The target is a DUF1931 family protein with this sequence: MAGADPVLARRAALVAICEPAANGVIDRVVDEAVHAAGRFGLTRERAHAYTAGIKDTLPRAFEAMKMPDGLERSAHIDALAQAVRGVSDAHHIPRIVERGLVVIAVRIAREVIRRRAAEHGFTPDELEKEFVSFADQLEDRLSRM

The starting design is a 63-residue minibinder: VDLFELFKKYGLDQLEGMSPEERKRKQDEILDKIEREHGPLSQYSEEALEEFFRYYFEQVFDQ

Predicted structure:
């Protein structure tokens, strides 16, 4: 099934790369940026709670990433954006901080994807382009909300 | 334009003493005003935004 559709094969490879790495990417982003934001009310304890909440949204991201284009994929991306914003709001994370964390996380994820693409039989550019397309759609939802 | 200096002009660095909820409301208001008056942040390249956010987070803690 998946082996016959090149788009779905790329998306399956993205999930295979991202899923094992995602918790570490989020932890690294938080360590690099949110320690810096602690004086704006994001204590170390609140940063950990926020991180845990964001990690809970990751299954939605992986499900959306592997779906074929269409209304169902779009609805899953909408739901993911709403889940991320809900976690941010629950922890009083300003939208500018949320956006900054996403921008940095996307950059780090692209580095991981490029490094590991060959292990899954793809060029770095193929998988990065597919991921950037997904990331752009998520970021667009978040910016409009 | 220097995005950190722009946000600072609108009071980004004057949130001390606020509760987390008050900071969120104020920072959300600042972002809305800046995007309304100067255009959306999405107009900037991904590299420029990353540089701005890394600098912004660093400045928030160090000064």
């Amino acid at each position: 099934m998946a082996g016959a559709d090149p788009v779905l094969a790329r998306r399956a490879a993205l999930v295979a790369i991202c899923e094992p790495a995602a918790n570490g990417v989020i932890d690294r982003v938080v360590d690099e940026a949110v320690h810096a934001a602690g004086r704006f009310g994001l204590t170390r304890e609140r940063a950990h709670a926020y991180t845990a909440g964001i990690k809970d949204t990751l299954p939605r991201a992986f499900e959306a990433m592997k779906m074929p284009d269409g209304l169902e994929r779009s609805a899953h991306i909408d739901a993911l954006a709403q889940a991320v914003r809900g976690v941010s709001d629950a922890h009083h994370i300003p939208r500018i901080v949320e956006r900054g964390l996403v921008v940095i996380a996307v950059r780090i994820a692209r580095e991981v994807i490029r490094r590991r693409a060959a292990e899954h039989g793809f060029t770095p550019d193929e998988l990065e382009k597919e991921f950037v397309s997904f990331a752009d759609q998520l970021e667009d939802r978040l910016s409009r909300m | 334009v220097d995005l950190f200096e722009l946000f600072k002009k609108y009071g980004l660095d004057q949130l001390e003493g606020m509760s987390p909820e008050e900071r969120k409301r104020k920072q959300d208001e600042i972002l809305d005003k800046i995007e309304r008056e100067h255009g959306p942040l999405s107009q900037y390249s991904e590299e420029a935004l990353e540089e701005f956010f890394r600098y912004y987070f660093e400045q928030v803690f160090d000064q």

The site centers on a target helix whose Ile96, Val97, Gly100, Leu101, Val103 and Ile104 form a nonpolar strip, lined by Arg95, Arg99, Arg107 and Arg110. On one side lie the target's Ala37 and Phe40, and on the other its acidic Asp136, Glu139 and Asp140. Every structure and outcome here comes from prediction, not measurement. Each variant is made from, and compared with, the best design so far, called the incumbent.

## Variant 1: K24F, L49R, F61L

In the binder's second helix, Lys24 forms a salt bridge with target Asp89 and touches His92, Ile93 and Pro94. Binder Leu49, in the third helix, has no steady partner, while the loop residue Phe61 rests on target Ala37. Here K24F, L49R and F61L together raise predicted binding greatly, and the variant becomes the incumbent.

The binder shifts its pose. Phe24 meets target Phe40, Pro94 and Val97, and Leu61 touches target Ala37 and Phe40. Arg49 lies against target Val103 and pairs with Asp136 and Glu139. Nonpolar packing and charge pairing may both contribute, but their shares cannot be separated.

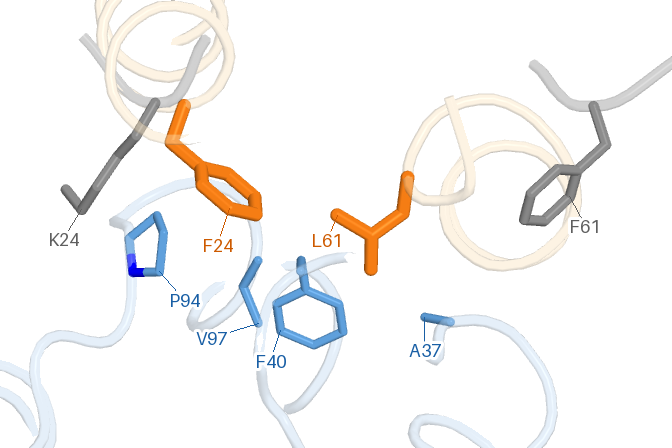
K24F and F61L, with the old binder overlaid on the new pose, showing old side chains in gray, new ones in orange, and target Ala37, Phe40, Pro94 and Val97 in blue. Dashes in these pictures mark polar contacts in a single prediction; some don't hold up in repeat predictions, and the text doesn't count them.

## Variant 2: D28P, E46D, E50N

Binder Asp28 hydrogen-bonds to the backbone of target Arg95 and Ile96, Glu46 touches target Val132, and Glu50 pairs with target Arg107. It seems from the prediction that D28P, E46D and E50N are highly unfavorable to binding. No reliable complex emerges. Proline may disturb the second helix while removing those hydrogen bonds, and asparagine cannot form a salt bridge.

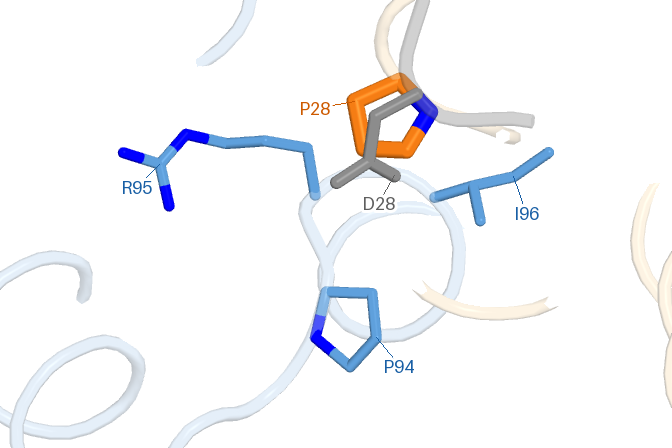
D28P, overlaid on the earlier pose, near target Pro94, Arg95 and Ile96.

## Variant 3: R23Y, F53K, Y56I

Binder Arg23 has no steady contact, Phe53 covers target Arg99, Gly100 and Val103, and Tyr56 touches target Ile96. The computed verdict on R23Y, F53K and Y56I is a severely impaired binder, which cannot be placed with confidence. One plausible cause is the lysine, which brings positive charge to a nonpolar surface flanked by arginines.

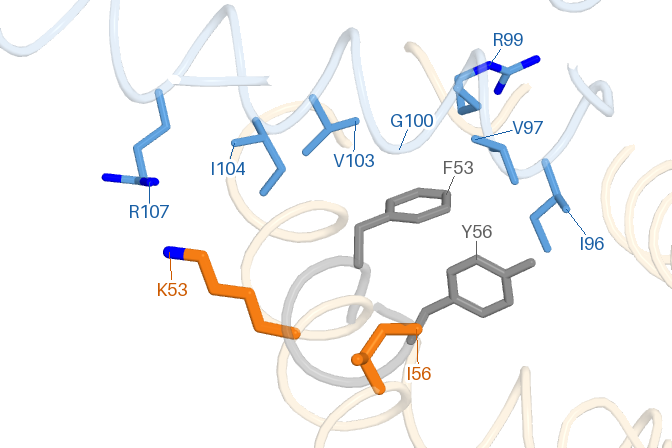
F53K and Y56I on the earlier pose, with target Ile96, Arg99, Gly100 and Val103.

## Variant 4: E46L

Glu46, in the binder's third helix, touches target Val132 and sits near Asp136. Taken alone, E46L is predicted to bind more tightly than the incumbent, and it is carried forward. Leu46 lies against target Val106 and Arg110. The gain probably comes from removing repulsion between acidic side chains while adding nonpolar contact.

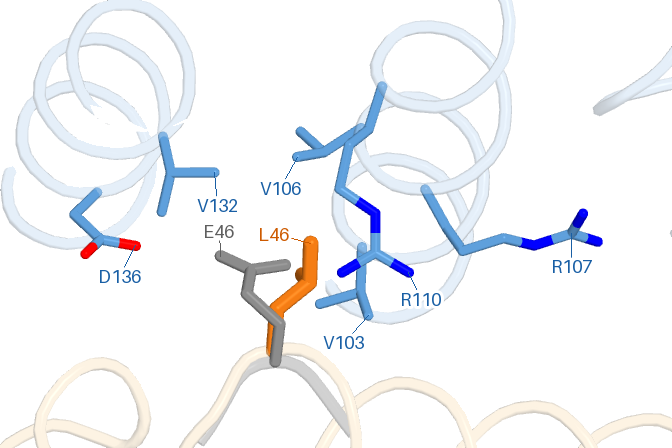
E46L among target Val106, Arg110, Val132 and Asp136.

## Variant 5: L31V, P40R, Q63A

Binder Leu31 touches target Ile96 and Arg99, the loop residue Pro40 meets target Asp140, and the terminal Gln63 has no steady partner. L31V, P40R and Q63A are expected to weaken binding sharply. Val31 no longer reaches target Arg99, Arg40 lies against target Arg144, and Ala63 stays free. Lost packing, charge repulsion or a looser loop could each be responsible.

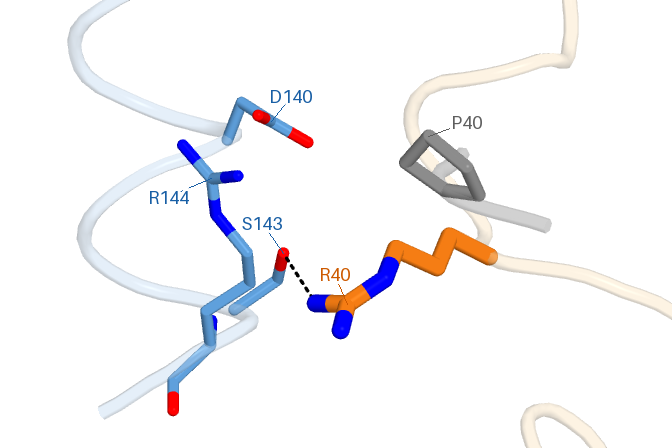
P40R beside target Asp140, Ser143 and Arg144.

## Variant 6: Q27F, D28Q, F53W

Binder Gln27 touches target Ile96, Asp28 bonds to the nearby backbone, and Phe53 lies over target Gly100. Here Q27F, D28Q and F53W lower predicted binding steeply, leaving no dependable pose. Every replacement is larger, so crowding is possible, as is loss of the aspartate's hydrogen bonds.

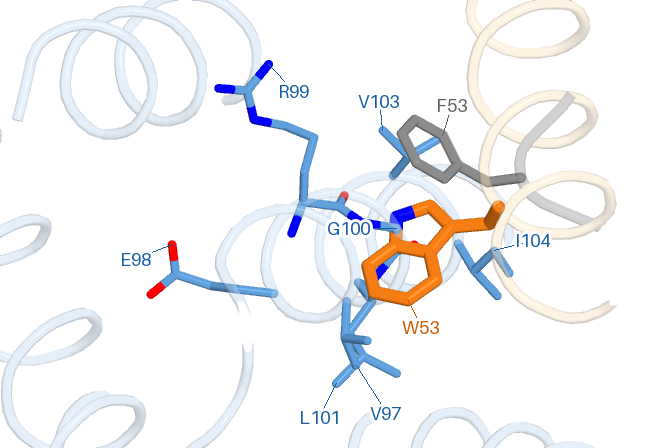
F53W on the earlier pose, with target Arg99, Gly100, Val103 and Ile104.

## Variant 7: D28M

Binder Asp28 sits against target Pro94 and Arg95, hydrogen-bonding to the backbone of Arg95 and Ile96. It seems that D28M, placed in the incumbent, is very unfavorable to modelled binding. The complex no longer takes a clear shape. Backbone NH groups at the start of a helix lack partners within it, and aspartate probably caps the target helix by accepting their hydrogen bonds, a job methionine does poorly.

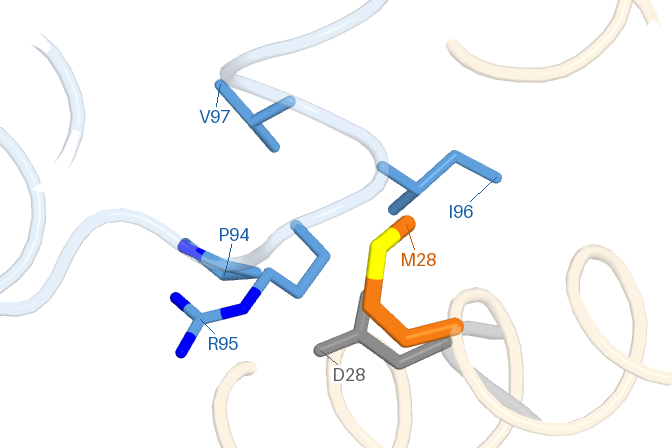
D28M on the earlier pose, beside target Pro94, Arg95, Ile96 and Val97.

## Variant 8: L46I

Binder Leu46 touches target Val106 and Arg110. The predicted verdict on L46I is a roughly equivalent binder, so leucine stays. Ile46 touches target Val106 and Val132, and binder Glu50 moves its salt bridge from target Arg107 to Arg110. The position appears to accept either branched nonpolar shape.

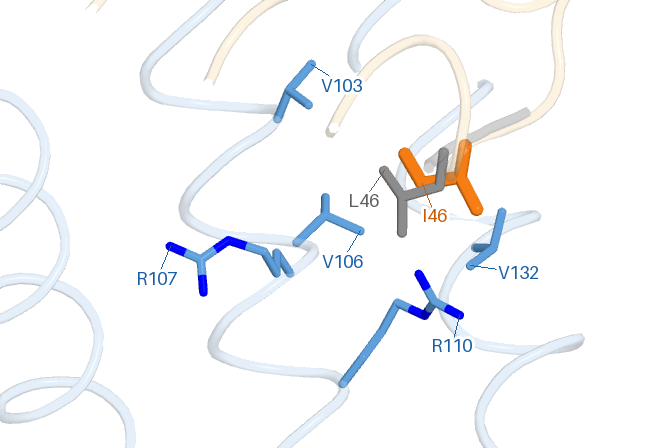
L46I among target Val106, Arg107, Arg110 and Val132.

## Variant 9: E50R

Glu50, in the binder's third helix, lies along target Arg107 in a salt bridge. Taken alone, E50R is predicted to bind far less tightly than the incumbent. No trustworthy arrangement is found, probably because reversing the charge turns attraction into repulsion.

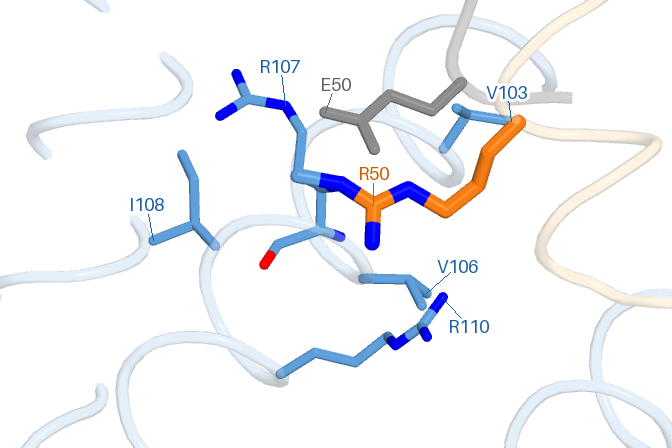
E50R near target Val103, Arg107 and Arg110.

## Variant 10: E50K

The same binder glutamate, partner of target Arg107, now becomes lysine. E50K is expected to weaken binding severely, and the binder's placement is again uncertain. Both positive side chains fare alike, which points to charge more than to a particular shape.

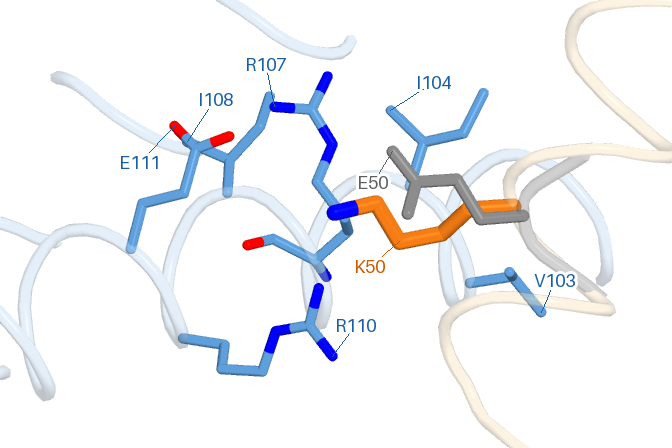
E50K on the earlier pose, near target Arg107 and Arg110.

## Variant 11: R49L

Binder Arg49 touches target Val103 and pairs with Asp136 and Glu139, and R49L restores the starting leucine. Here the edit lowers computed binding greatly, with no convincing complex. This reversal isolates part of variant 1: Arg49 matters in the incumbent, most likely through salt bridges that leucine cannot make.

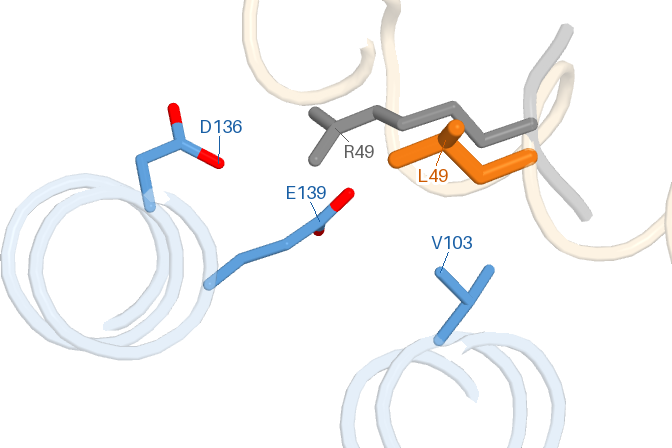
R49L on the earlier pose, with target Val103, Asp136 and Glu139.

## Variant 12: S42R

Ser42, in a binder loop, touches target Asp136 and hydrogen-bonds to Asp140. It seems that S42R is unfavorable to predicted binding. Arg42 still touches target Asp136, but it loses the hydrogen bond and gains no salt bridge. A complementary charge nearby apparently does not replace a small, well-placed polar group.

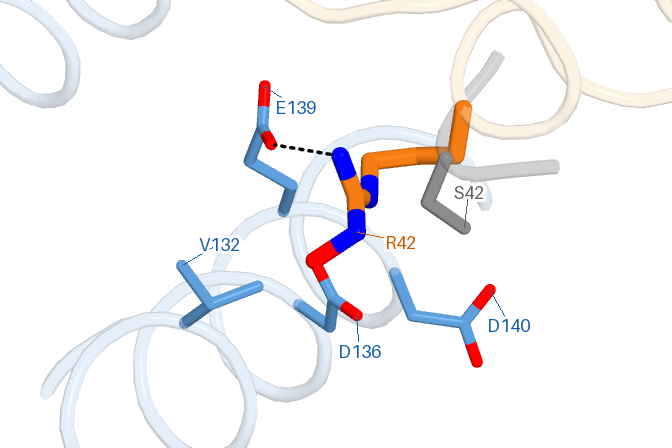
S42R beside target Asp136, Glu139 and Asp140.

## Variant 13: F24I

In the incumbent, binder Phe24 rests on target Phe40 and Pro94. For F24I the computed verdict is an about equal binder, and phenylalanine is kept. Ile24 touches only target Pro94, while binder Leu61 picks up target Val97. An aromatic ring therefore seems optional here.

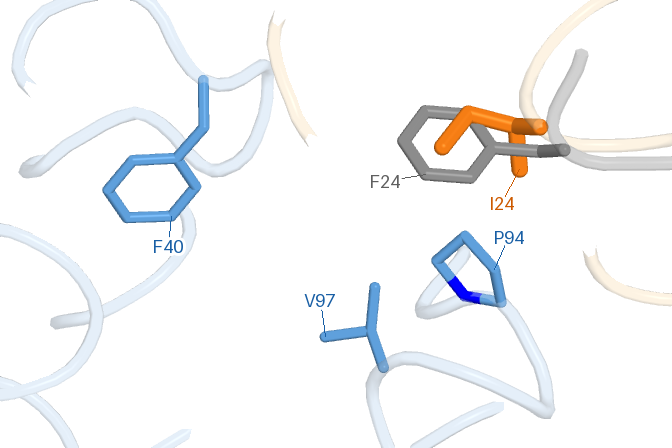
F24I with target Phe40, Pro94 and Val97.

## Variant 14: E50K, F57Y, Q63E

Binder Glu50 pairs with target Arg107, Phe57 nestles among target Val97, Gly100, Leu101 and Ile104, and Gln63 is free. The variant with E50K, F57Y and Q63E is modelled as binding far less tightly, without a settled pose. E50K does this alone, so the effect of a hydroxyl at position 57 remains unknown.

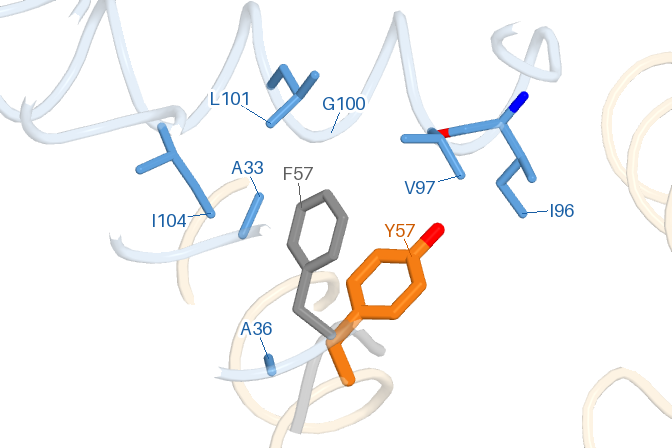
F57Y on the earlier pose, among target Val97, Gly100, Leu101 and Ile104.

## Variant 15: D13P, L46E, R49L

Binder Asp13 has no steady contact, Leu46 touches target Val106 and Arg110, and Arg49 pairs with target Asp136 and Glu139. D13P, L46E and R49L are expected to weaken binding greatly. No credible docking results. Both reversions restore residues that fare worse in single-edit comparisons, which could explain the loss without the proline.

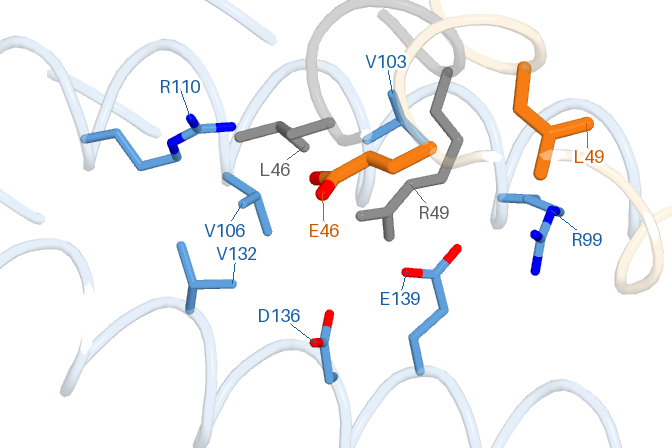
L46E and R49L near target Val106, Arg110, Asp136 and Glu139.

## Variant 16: S42N, R49K, E50K

Binder Ser42 and Arg49 engage the target's acidic patch, and Glu50 engages its Arg107. Here S42N, R49K and E50K lower predicted binding sharply, and the interface is unresolved. With E50K present, the result cannot show whether lysine could stand in for Arg49.

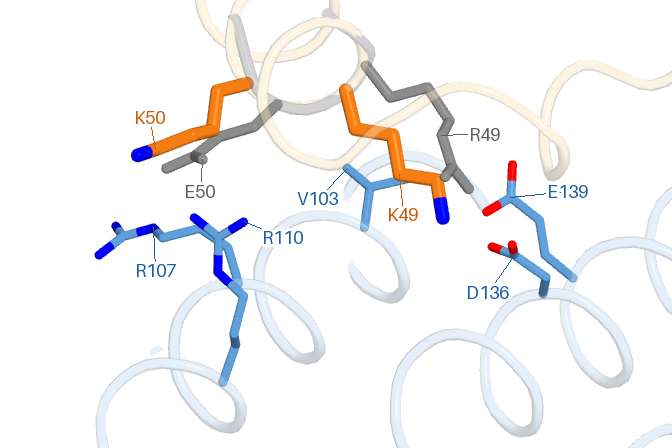
R49K and E50K on the earlier pose, with target Arg107, Arg110, Asp136 and Glu139.

## Variant 17: L31V, R54K, Q63R

Binder Leu31 touches target Ile96 and Arg99, and Gln63 is free. Binder Arg54 pairs with target Glu32 and touches Ile104, close to Arg107. It seems that L31V, R54K and Q63R are strongly unfavorable to modelled binding.

Val31 keeps its neighbors, but neither Lys54 nor Arg63 holds a steady contact. Losing the arginine's interactions is a plausible cause, although L31V also appears in variant 5 and may share the cost.

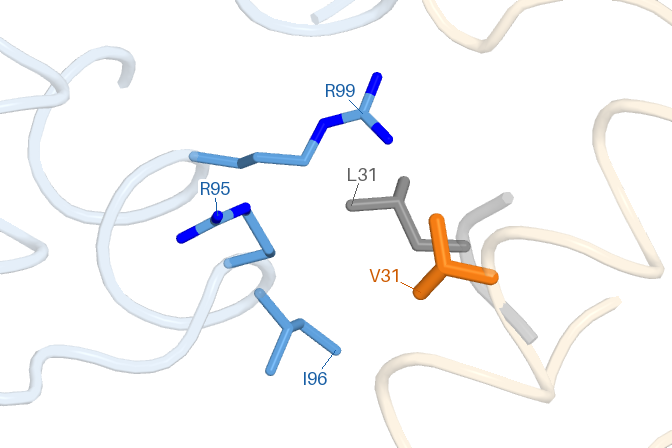
L31V beside target Arg95, Ile96 and Arg99.

## Variant 18: L31F, E35Q, F53K

Binder Leu31, Glu35 and Phe53 all meet target Arg99, the glutamate through a salt bridge. The predicted verdict on L31F, E35Q and F53K is a heavily impaired binder with no well-defined placement. Removing a negative charge and adding a positive one near that arginine may be costly, as may losing the ring over target Gly100.

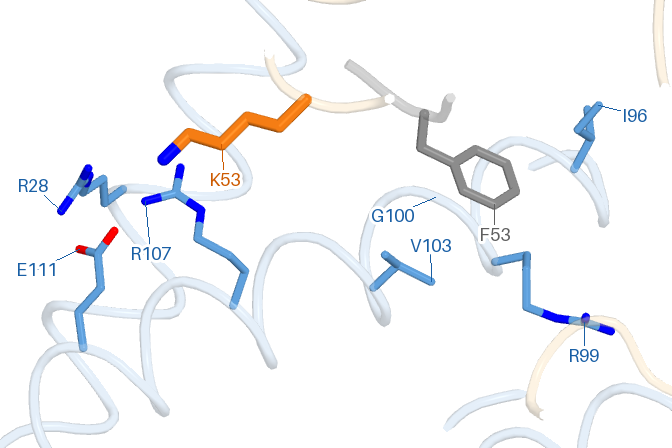
F53K on the earlier pose, near target Arg99, Gly100, Val103 and Arg107.

## Variant 19: E47K, E50Y, F53M

Binder Glu47 pairs with target Arg110 near Glu128, Glu50 pairs with target Arg107, and Phe53 covers target Arg99, Gly100 and Val103. With E47K, E50Y and F53M, the variant is predicted to bind much less tightly than the incumbent.

Lys47 has no steady partner, Tyr50 lies on target Ile104 and Arg107, and Met53 keeps target Gly100 and Val103 but loses Arg99. The new packing probably cannot repay the lost salt bridges.

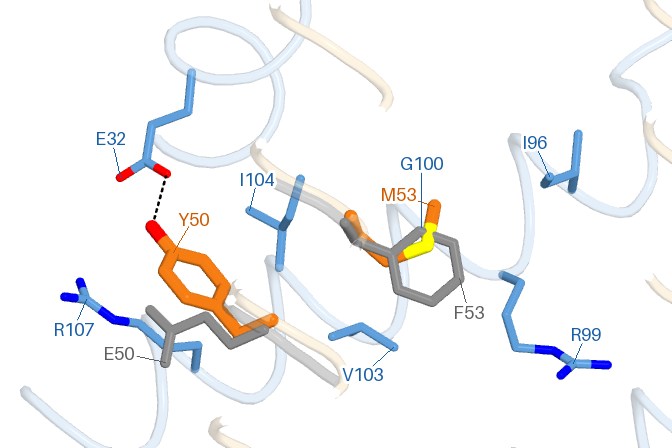
F53M and E50Y with target Arg99, Gly100, Val103, Ile104 and Arg107.

## What the target asks of a binder

The best design overall is variant 4, which carries K24F, E46L, L49R and F61L and is predicted to bind far better than the start, with a confidently modelled interface.

Its sequence is: VDLFELFKKYGLDQLEGMSPEERFRKQDEILDKIEREHGPLSQYSLEAREEFFRYYFEQVLDQ

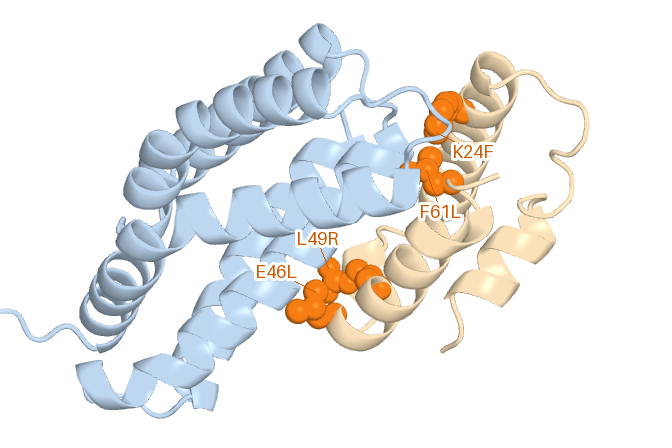
The whole final complex, with the target in pale blue, the binder in pale orange and side chains that differ from the start as orange spheres.

The predictions favor a nonpolar center bordered by well-placed polar groups. Single edits give the firmest evidence, supporting aspartate at binder position 28 to cap the target helix, arginine at 49 for target Asp136 and Glu139, and glutamate at 50 for target Arg107. Binder position 46 favors leucine or isoleucine over glutamate, 24 accepts phenylalanine or isoleucine, and 42 prefers serine to arginine.

Binder Leu31, Phe53 and Phe57 cover the nonpolar strip, with Leu61 alongside, while Glu35, Glu47 and Arg54 pair with target Arg99, Arg110 and Glu32 respectively. These are sensible to keep, though they are only edited in combination and their individual worth is uncertain.

The predictions disfavor positive charge at binder position 50, an acid at 46, and nonpolar replacements for Asp28 or Arg49. More tentatively, they argue against lysine at 53 and shorter side chains at 31 or 54.